# Reading a designed interface on a UspA domain, mutant by mutant

The surface this binder covers is the edge of a β-strand, flanked by helix and loop surfaces that offer both greasy patches and charged groups. It belongs to a UspA domain-containing protein from Natrialbaceae. The structures and the verdicts on binding are all computed, by a model that scores predicted interfaces; nothing here is measured.

Target sequence: MVIIAAVDQTEPNDDVVREGRRLADAFGAPLHVVHALDRSTFIELERGQVEDEGETVPLEEVRGMGQTIASEALERIGVEGTPVGLVGEPAEEIIDYADRNDASHIVLGGRSRSPVGKALFGSVTQSVLLNTSRPVVSVHNEEA

Starting binder: GLRVYIFNAYEPSEEGYQFIKRSFEEYERAFKEQARDFLENGGSEEEAEELLENFEEYQLLKRLYRKYERLYKAYVRREAANQ

Predicted complex (target, then binder):
Amino acid sequence: MVIIAAVDQTEPNDDVVREGRRLADAFGAPLHVVHALDRSTFIELERGQVEDEGETVPLEEVRGMGQTIASEALERIGVEGTPVGLVGEPAEEIIDYADRNDASHIVLGGRSRSPVGKALFGSVTQSVLLNTSRPVVSVHNEEA
Amino acid sequence: GLRVYIFNAYEPSEEGYQFIKRSFEEYERAFKEQARDFLENGGSEEEAEELLENFEEYQLLKRLYRKYERLYKAYVRREAANQ
């Protein structure tokens, strides 16, 4: 049984990790900080370009970048946890990882802004909420 | 400050339900106003792309609201039956 905190490359990852650590302490469970990254996004980040047909990237490189992102989120806060890189569509991979590890909670960040000016769940959070029956914790920072 | 909402499919809370409901209703109102303004007055290609992105987000939030509404109402009925 674990607490999962899913982070992305932007704010508010710090609050997500802090809430994950708080829950992990409260339940006496390990904290896993995860970042899911698909190959197309990895290539865009590395090269600033869309993936070309036939282009291959070793799955371990994609996983490694995700793990590094998760590790850096833990280091910024200075809390203990296990950084995990996942490869694939973020919502699907987060749910699958939670199922494999029998997660008690999935912690995700909310958006502070949407195109119509209201703070809402991000698309990954909405997809996770739609497709899991596990408890989901959504963290919103209204004044940062 | 920090606000935290917990969404449990088996024991949905009124607070979580009301948050999703308010979020959806506010988004729906704003989106429909934006769509109406665009259809009546036109807009740039950039504004059209923004409207399409907002429509996709609106559809996702609508699905989420309908799902959580069903879960919450079913839970309330189960709790009433167990009283």

The binder's first strand (residues 2 to 7) pairs through its backbone with target strand 136 to 141. Its Phe7, Ile20 and Leu64 gather around the target's Phe121, while helix 2 runs along target residues 126 to 130. Below, "the reference" is the best design so far, beginning with the one above.

## The loop after the strand, and helix 2

The first mutant carries A9T. Against the reference, A9T likely ties on predicted binding, and the reference stays. Ala9, in the loop after the strand, rests on the target's Ser133; Thr9 makes no lasting contact. That small touch probably contributes little.

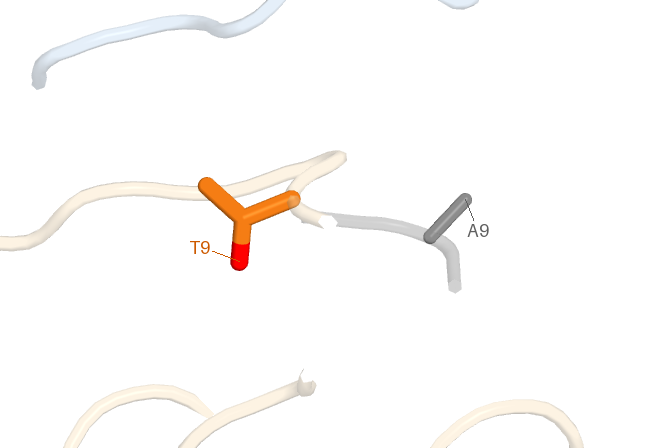
A9T, with the old side chain in gray, the new one in orange and the target in blue; no target residue is close enough to be drawn. Dashes in these pictures mark polar contacts in a single prediction; the discussion ignores those that don't recur across predictions.

The next mutation is R63V, in helix 2. Probably, R63V leaves the binder binding the target just as tightly, so the reference is unchanged. Arg63 lies along the target's Leu130, and the shorter Val63 hardly reaches it. The contact seems dispensable by itself.

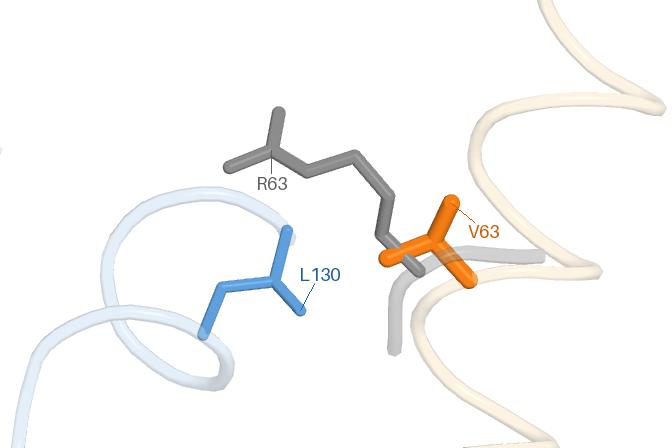
R63V, beside the target's Leu130.

The next mutant, Y10N, returns to the loop. Assessed for binding to the target, it is predicted to bind more strongly than the reference, so Asn10 is carried forward. Tyr10 rests on Ser133 and Asn10 has no lasting contact, so the local contacts don't explain the gain. Elsewhere, the binder's Leu61 now touches Gln126, which may help.

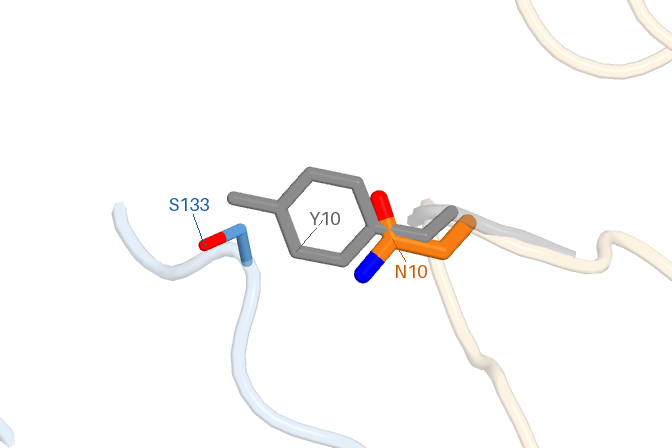
Y10N, near the target's Ser133.

A triple mutant combines A9T, N54M and K67F. Against the reference, it likely loses on predicted binding and is dropped. Thr9 now hydrogen-bonds to the backbone of Ser133, and Glu26 gains a salt bridge with the target's Arg113. But Met54 gives up Asn54's contacts with Pro115 and Val116, and Phe67 keeps only the contact with Leu130, losing Lys67's hydrogen bonds to the backbones of Leu129 and Leu130. A phenylalanine side chain cannot replace those bonds, a plausible part of the cost.

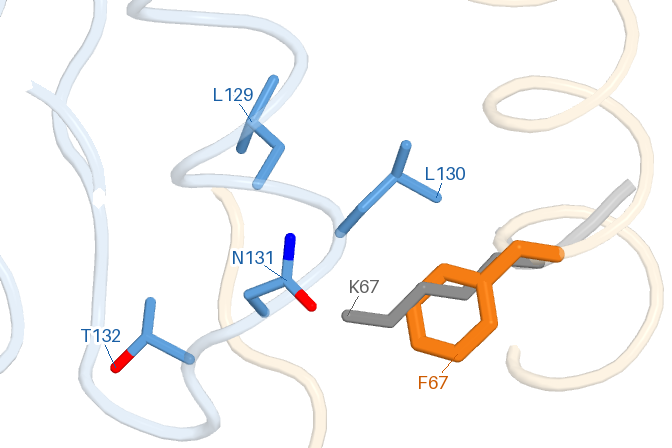
K67F, with the target's Leu129, Leu130, Asn131 and Thr132.

## The first strand and its partners

G1I, V4R and L61F come together next. Probably, they leave the binder binding the target just as tightly, and the reference stays. Ile1 keeps Gly1's backbone pairing with Glu142 and adds Ala144. Arg4 forms a salt bridge with the target's Glu19 but also sits near the target's Arg22. Phe61 keeps Gln126 and adds Phe121. Attraction and repulsion around Arg4 may partly cancel.

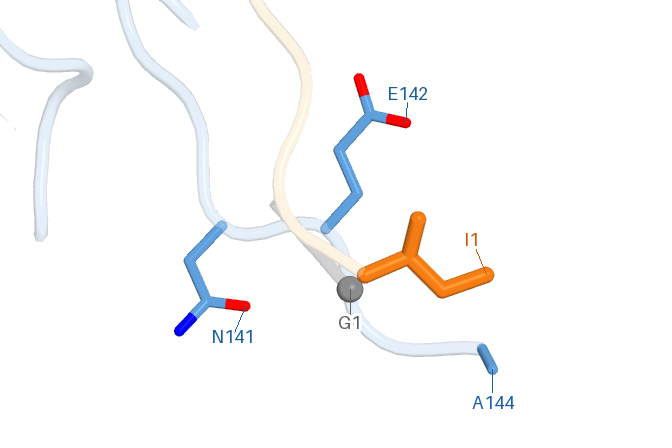
G1I, with the target's Asn141, Glu142 and Ala144.

The next mutant has G1E, Y5K and L61I. Assessed for binding to the target, it is predicted to bind less strongly than the reference, and is dropped. Glu1 and Lys5 keep their backbone pairing with Glu142 and Ser138, but Lys5 loses Tyr5's contact with His140. Ile61 hydrogen-bonds to Gln126 through its backbone while its side chain loses contact there. Replacing an aromatic ring with a flexible charged chain beside His140 may hurt, though the trio doesn't isolate it.

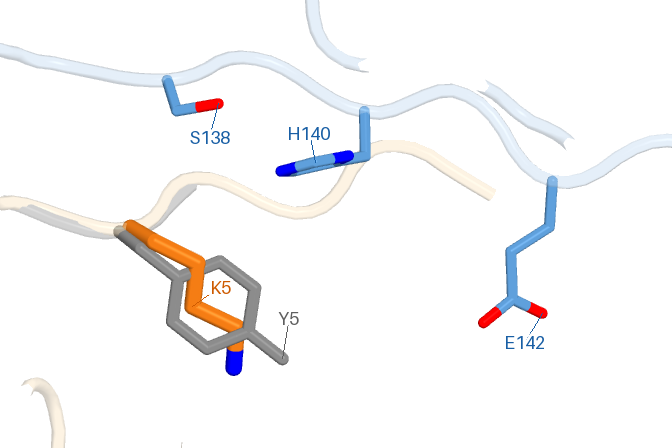
Y5K, with the target's Ser138, His140 and Glu142.

F7L, L61K and K67R follow as one mutant. Against the reference, this trio likely loses on predicted binding, so none is kept. Leu7 holds the backbone pairing with Val136 and still meets Phe121 and Leu129, but loses Ser138. Lys61 gains hydrogen bonds to Gln126 and the backbone of Phe121, while Arg67 keeps Lys67's bond to the backbone of Leu129 and loses the one at Leu130. Leucine is smaller than phenylalanine, so a less filled pocket may outweigh the added polar bonds.

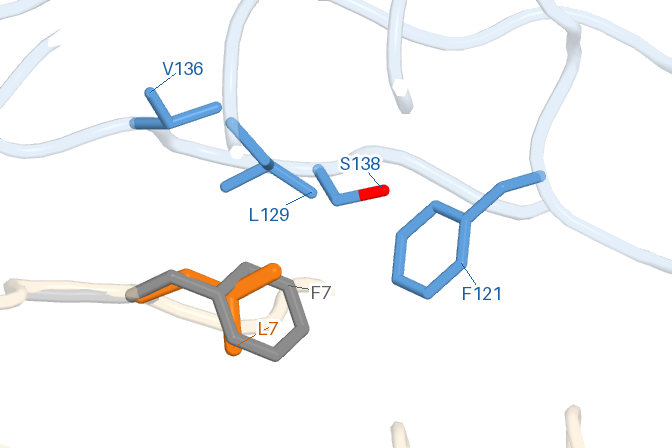
F7L, with the target's Phe121, Leu129, Val136 and Ser138.

R3E is tested alone. Probably, R3E leaves the binder binding the target just as tightly, and the reference stands. Arg3 has a salt bridge with the target's Glu142; Glu3 puts like charge there instead, yet keeps the backbone pairing with His140. Charge alone would suggest a loss, so that salt bridge appears to matter little.

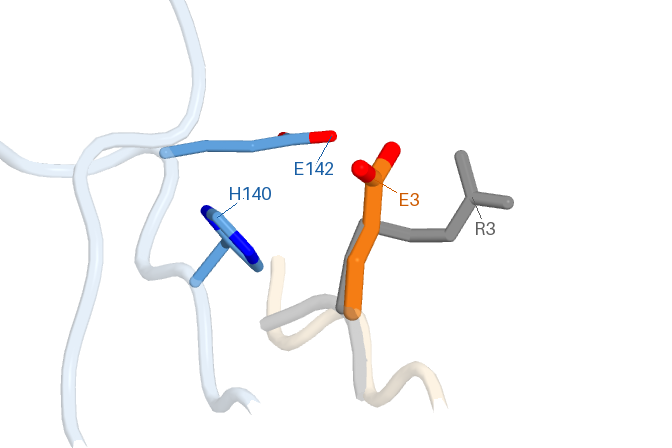
R3E, with the target's His140 and Glu142.

## Strand position 2 and the residues changed with it

This mutant joins L2Y, A9P and L64V. Assessed for binding to the target, it is predicted to bind more strongly than the reference, and all three mutations are carried forward. Tyr2 keeps Leu2's contacts with Asp15 and Val139 and adds a contact and a hydrogen bond with Glu19. Pro9 touches Arg134 as well as Ser133. Val64 gives up Phe121 but meets Leu130, keeping Gln126 and Leu129. Tyrosine's extra size and hydroxyl group may help at position 2, but the trio shares the credit.

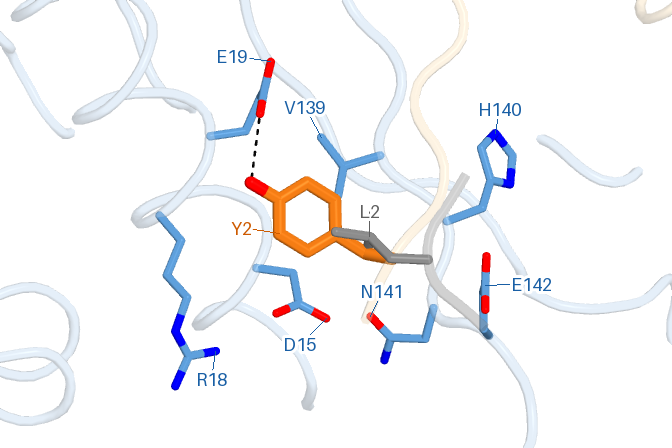
L2Y, with target residues including Asp15, Glu19 and Val139.

Y2A, P9Q and E57D are then made on the new reference. Against it, they likely lose on predicted binding and are discarded. Ala2 retains only Asp15. Gln9 gains a hydrogen bond to the backbone of Thr132 but loses Arg134. Glu57 has a salt bridge with Arg111 and a hydrogen bond to the backbone of Ala119; Asp57 loses both. Alanine and aspartate are both shorter than what they replace, which may explain the missing contacts.

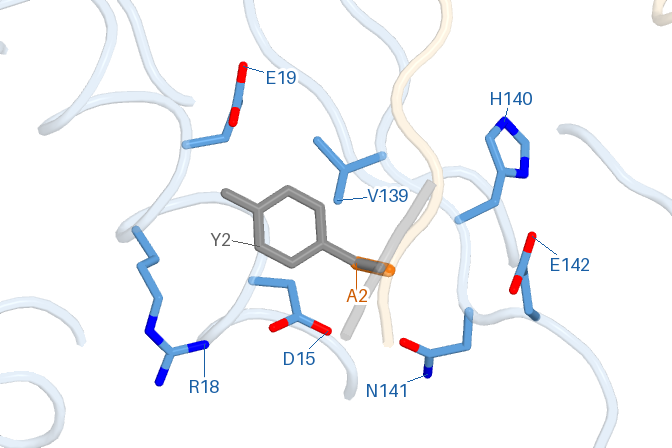
Y2A, with target residues including Asp15, Glu19 and Val139.

Another trio is Y2K, N8F and E57L. Probably, it leaves the binder binding the target far less tightly, and the reference remains. Lys2 keeps Asp15 and Val139 but loses Glu19 and its hydrogen bond. Phe8 stays against Pro135, as Asn8 does. Leu57 touches Ser123 but, being uncharged, cannot keep the salt bridge with Arg111, a likely contributor to the drop.

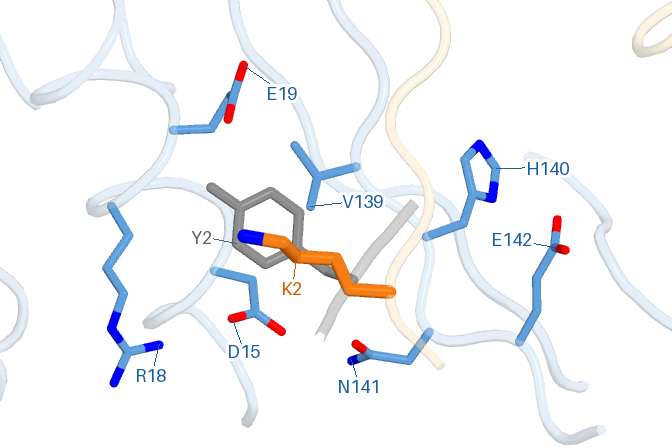
Y2K, with target residues including Asp15, Glu19 and Val139.

## Strand, loop and the Tyr27 contact

R3L, L60I and Y68V make up the next mutant. Assessed for binding to the target, it is predicted to bind less strongly than the reference, and is dropped. Leu3 keeps the backbone pairing with His140 but loses the salt bridge with Glu142. Ile60 still meets Gln126. Tyr68 rests on Leu129, whereas Val68 has no lasting contact. Losing that larger aromatic side chain may matter, but the mutations aren't separated.

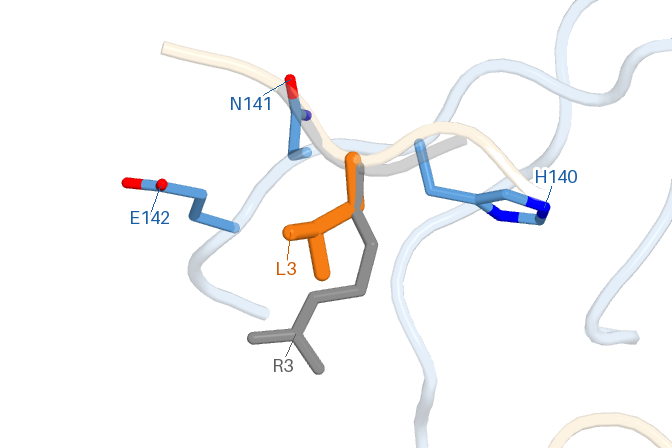
R3L, with the target's His140, Asn141 and Glu142.

N8Y, P9E and Y27W are combined next. Against the reference, they likely lose on predicted binding, and none is kept. Tyr8 still touches Pro135, while Glu9 keeps Ser133 but loses Arg134. In helix 1, Tyr27 contacts Gly117, Lys118 and Ala119 and hydrogen-bonds to the backbone of Gly117; Trp27 keeps only Ala119 of these and shifts toward Ser114 and Val116. Tryptophan may be too bulky for the original site.

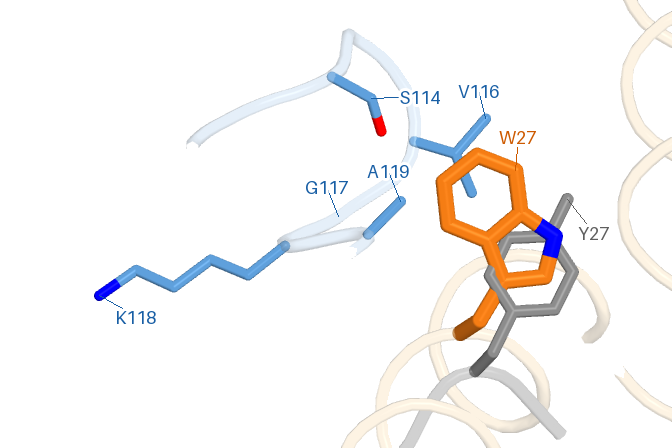
Y27W, with the target's Ser114, Val116, Gly117, Lys118 and Ala119.

The next mutant has Y2L, E11R and L60Q. Probably, it leaves the binder binding the target just as tightly, so the reference stays. Leu2 keeps Asp15 and Val139 but loses Glu19. Position 11 has no lasting contact before or after, and Gln60 still meets Gln126, though neighboring Leu61 loses it. These losses don't explain the tie.

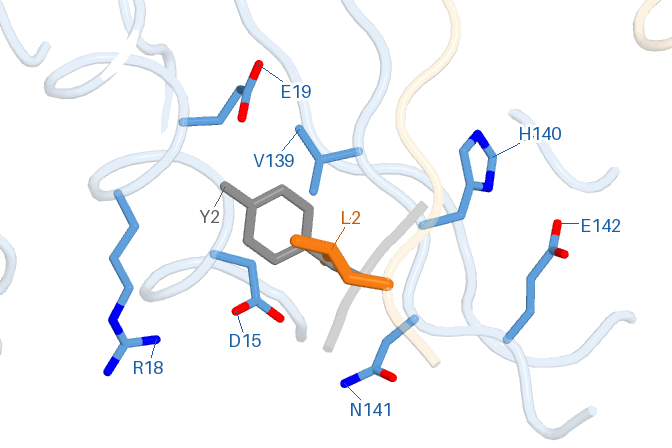
Y2L, with target residues including Asp15, Glu19 and Val139.

N10D, Y27F and L60M come as a set. Assessed for binding to the target, this mutant is predicted to bind as strongly as the reference, which is retained. Asp10 loses Asn10's marginal touch on Ser133, and Met60 keeps Gln126. Phe27 loses Gly117 and the hydrogen bond but holds Lys118 and Ala119. Keeping an aromatic ring there may be enough.

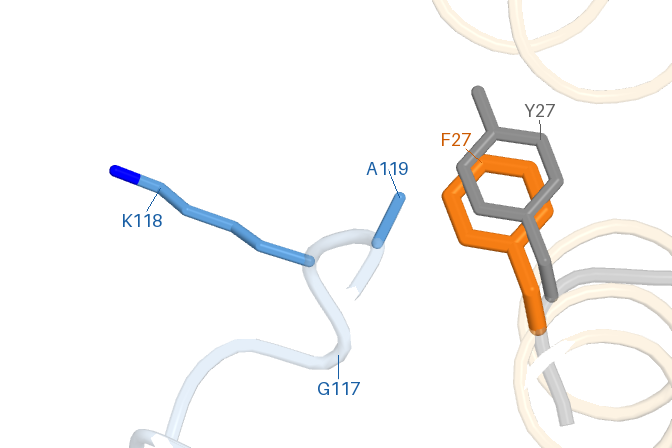
Y27F, with the target's Gly117, Lys118 and Ala119.

Y27F appears again, now with Y5W and F19V. Against the reference, this trio likely wins on predicted binding, and all three mutations are carried forward. Trp5 keeps the backbone pairing with Ser138 and the contact with His140. Val19 loses His140 and only grazes Leu120 and Phe121. Phe27 keeps all three of Tyr27's neighbors without its hydrogen bond, while Asn10 gains one to the backbone of Ser133. Tryptophan's larger aromatic surface may help beside His140, but no single mutation is isolated.

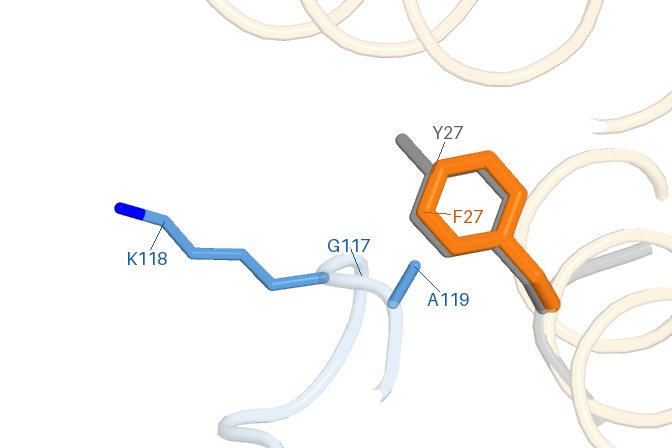
Y27F in the mutant with Y5W and F19V, with the target's Gly117, Lys118 and Ala119.

## Helix 2 against Gln126 and Leu129

V4A, N8F and L61N are made together. Probably, they leave the binder binding the target less tightly, and the reference stays. Ala4 still meets Glu19 and Phe8 still meets Pro135. Asn61 bonds to Gln126 through its side chain instead of its backbone. Elsewhere, Asn10 loses its bond to Ser133 and Glu57 its bond to Gln126; those lost polar contacts may contribute.

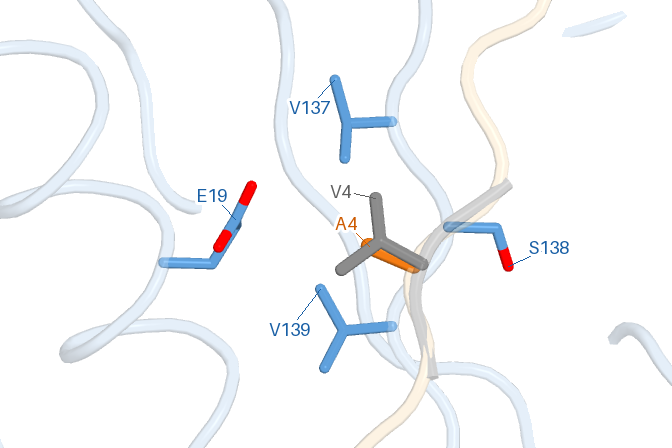
V4A, with the target's Glu19, Val137, Ser138 and Val139.

L61E, R63M and V64A form another trio. Assessed for binding to the target, this mutant is predicted to bind far less strongly than the reference, and is rejected. Glu61 adds a side-chain hydrogen bond to Gln126, and Met63 stays on Leu130. Ala64, however, loses Leu129 and only grazes Gln126 and Leu130, while Tyr68 also loses Leu129. Alanine is probably too small to fill this greasy site.

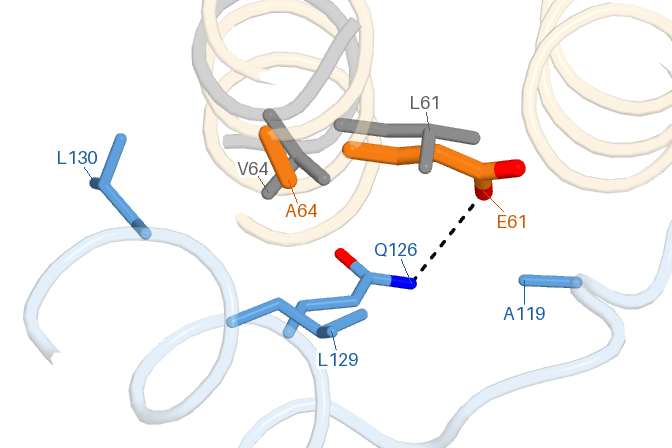
L61E and V64A, with the target's Ala119, Gln126, Leu129 and Leu130.

## The best design

The overall best is the reference set by Y5W, F19V and Y27F, which also carries Y10N, L2Y, A9P and L64V. It is predicted to bind far more strongly than the starting binder.

Best binder: GYRVWIFNPNEPSEEGYQVIKRSFEEFERAFKEQARDFLENGGSEEEAEELLENFEEYQLLKRVYRKYERLYKAYVRREAANQ

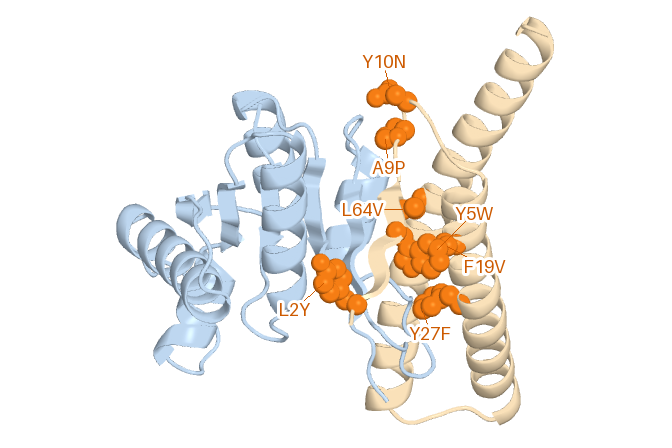
The whole complex, with the target in pale blue, the binder in pale orange and the side chains that differ from the start as orange spheres.

## What this target wants from a binder

The predictions favor a strand that pairs with target residues 136 to 142 and carries sizeable side chains. Position 2 suits Tyr, with Leu a possible equal; Ala and Lys appear only in losing mutants. Position 5 favors an aromatic beside His140, and Phe7 is best left alone. Arg3's charge looks optional.

In the loop, Asn10 has the clearest support, since Y10N is tested alone. Pro9 belongs to a winning trio, while Gln and Glu there appear in losing ones. Asn8 is a sensible default, as its aromatic replacements all come in losing sets.

On the helices, position 27 favors Phe or Tyr over Trp. Glu57 seems worth keeping for Arg111 and Ala119, and Lys67 for the backbones around Leu129 and Leu130. Position 64 wants a mid-sized greasy residue such as Val, not Ala, and Tyr68 is a reasonable one to keep against Leu129. Leu61 is also a safe choice, since added polar or charged groups there never accompany a gain. Most of these lessons come from combined mutations, so single mutants would be the natural next check.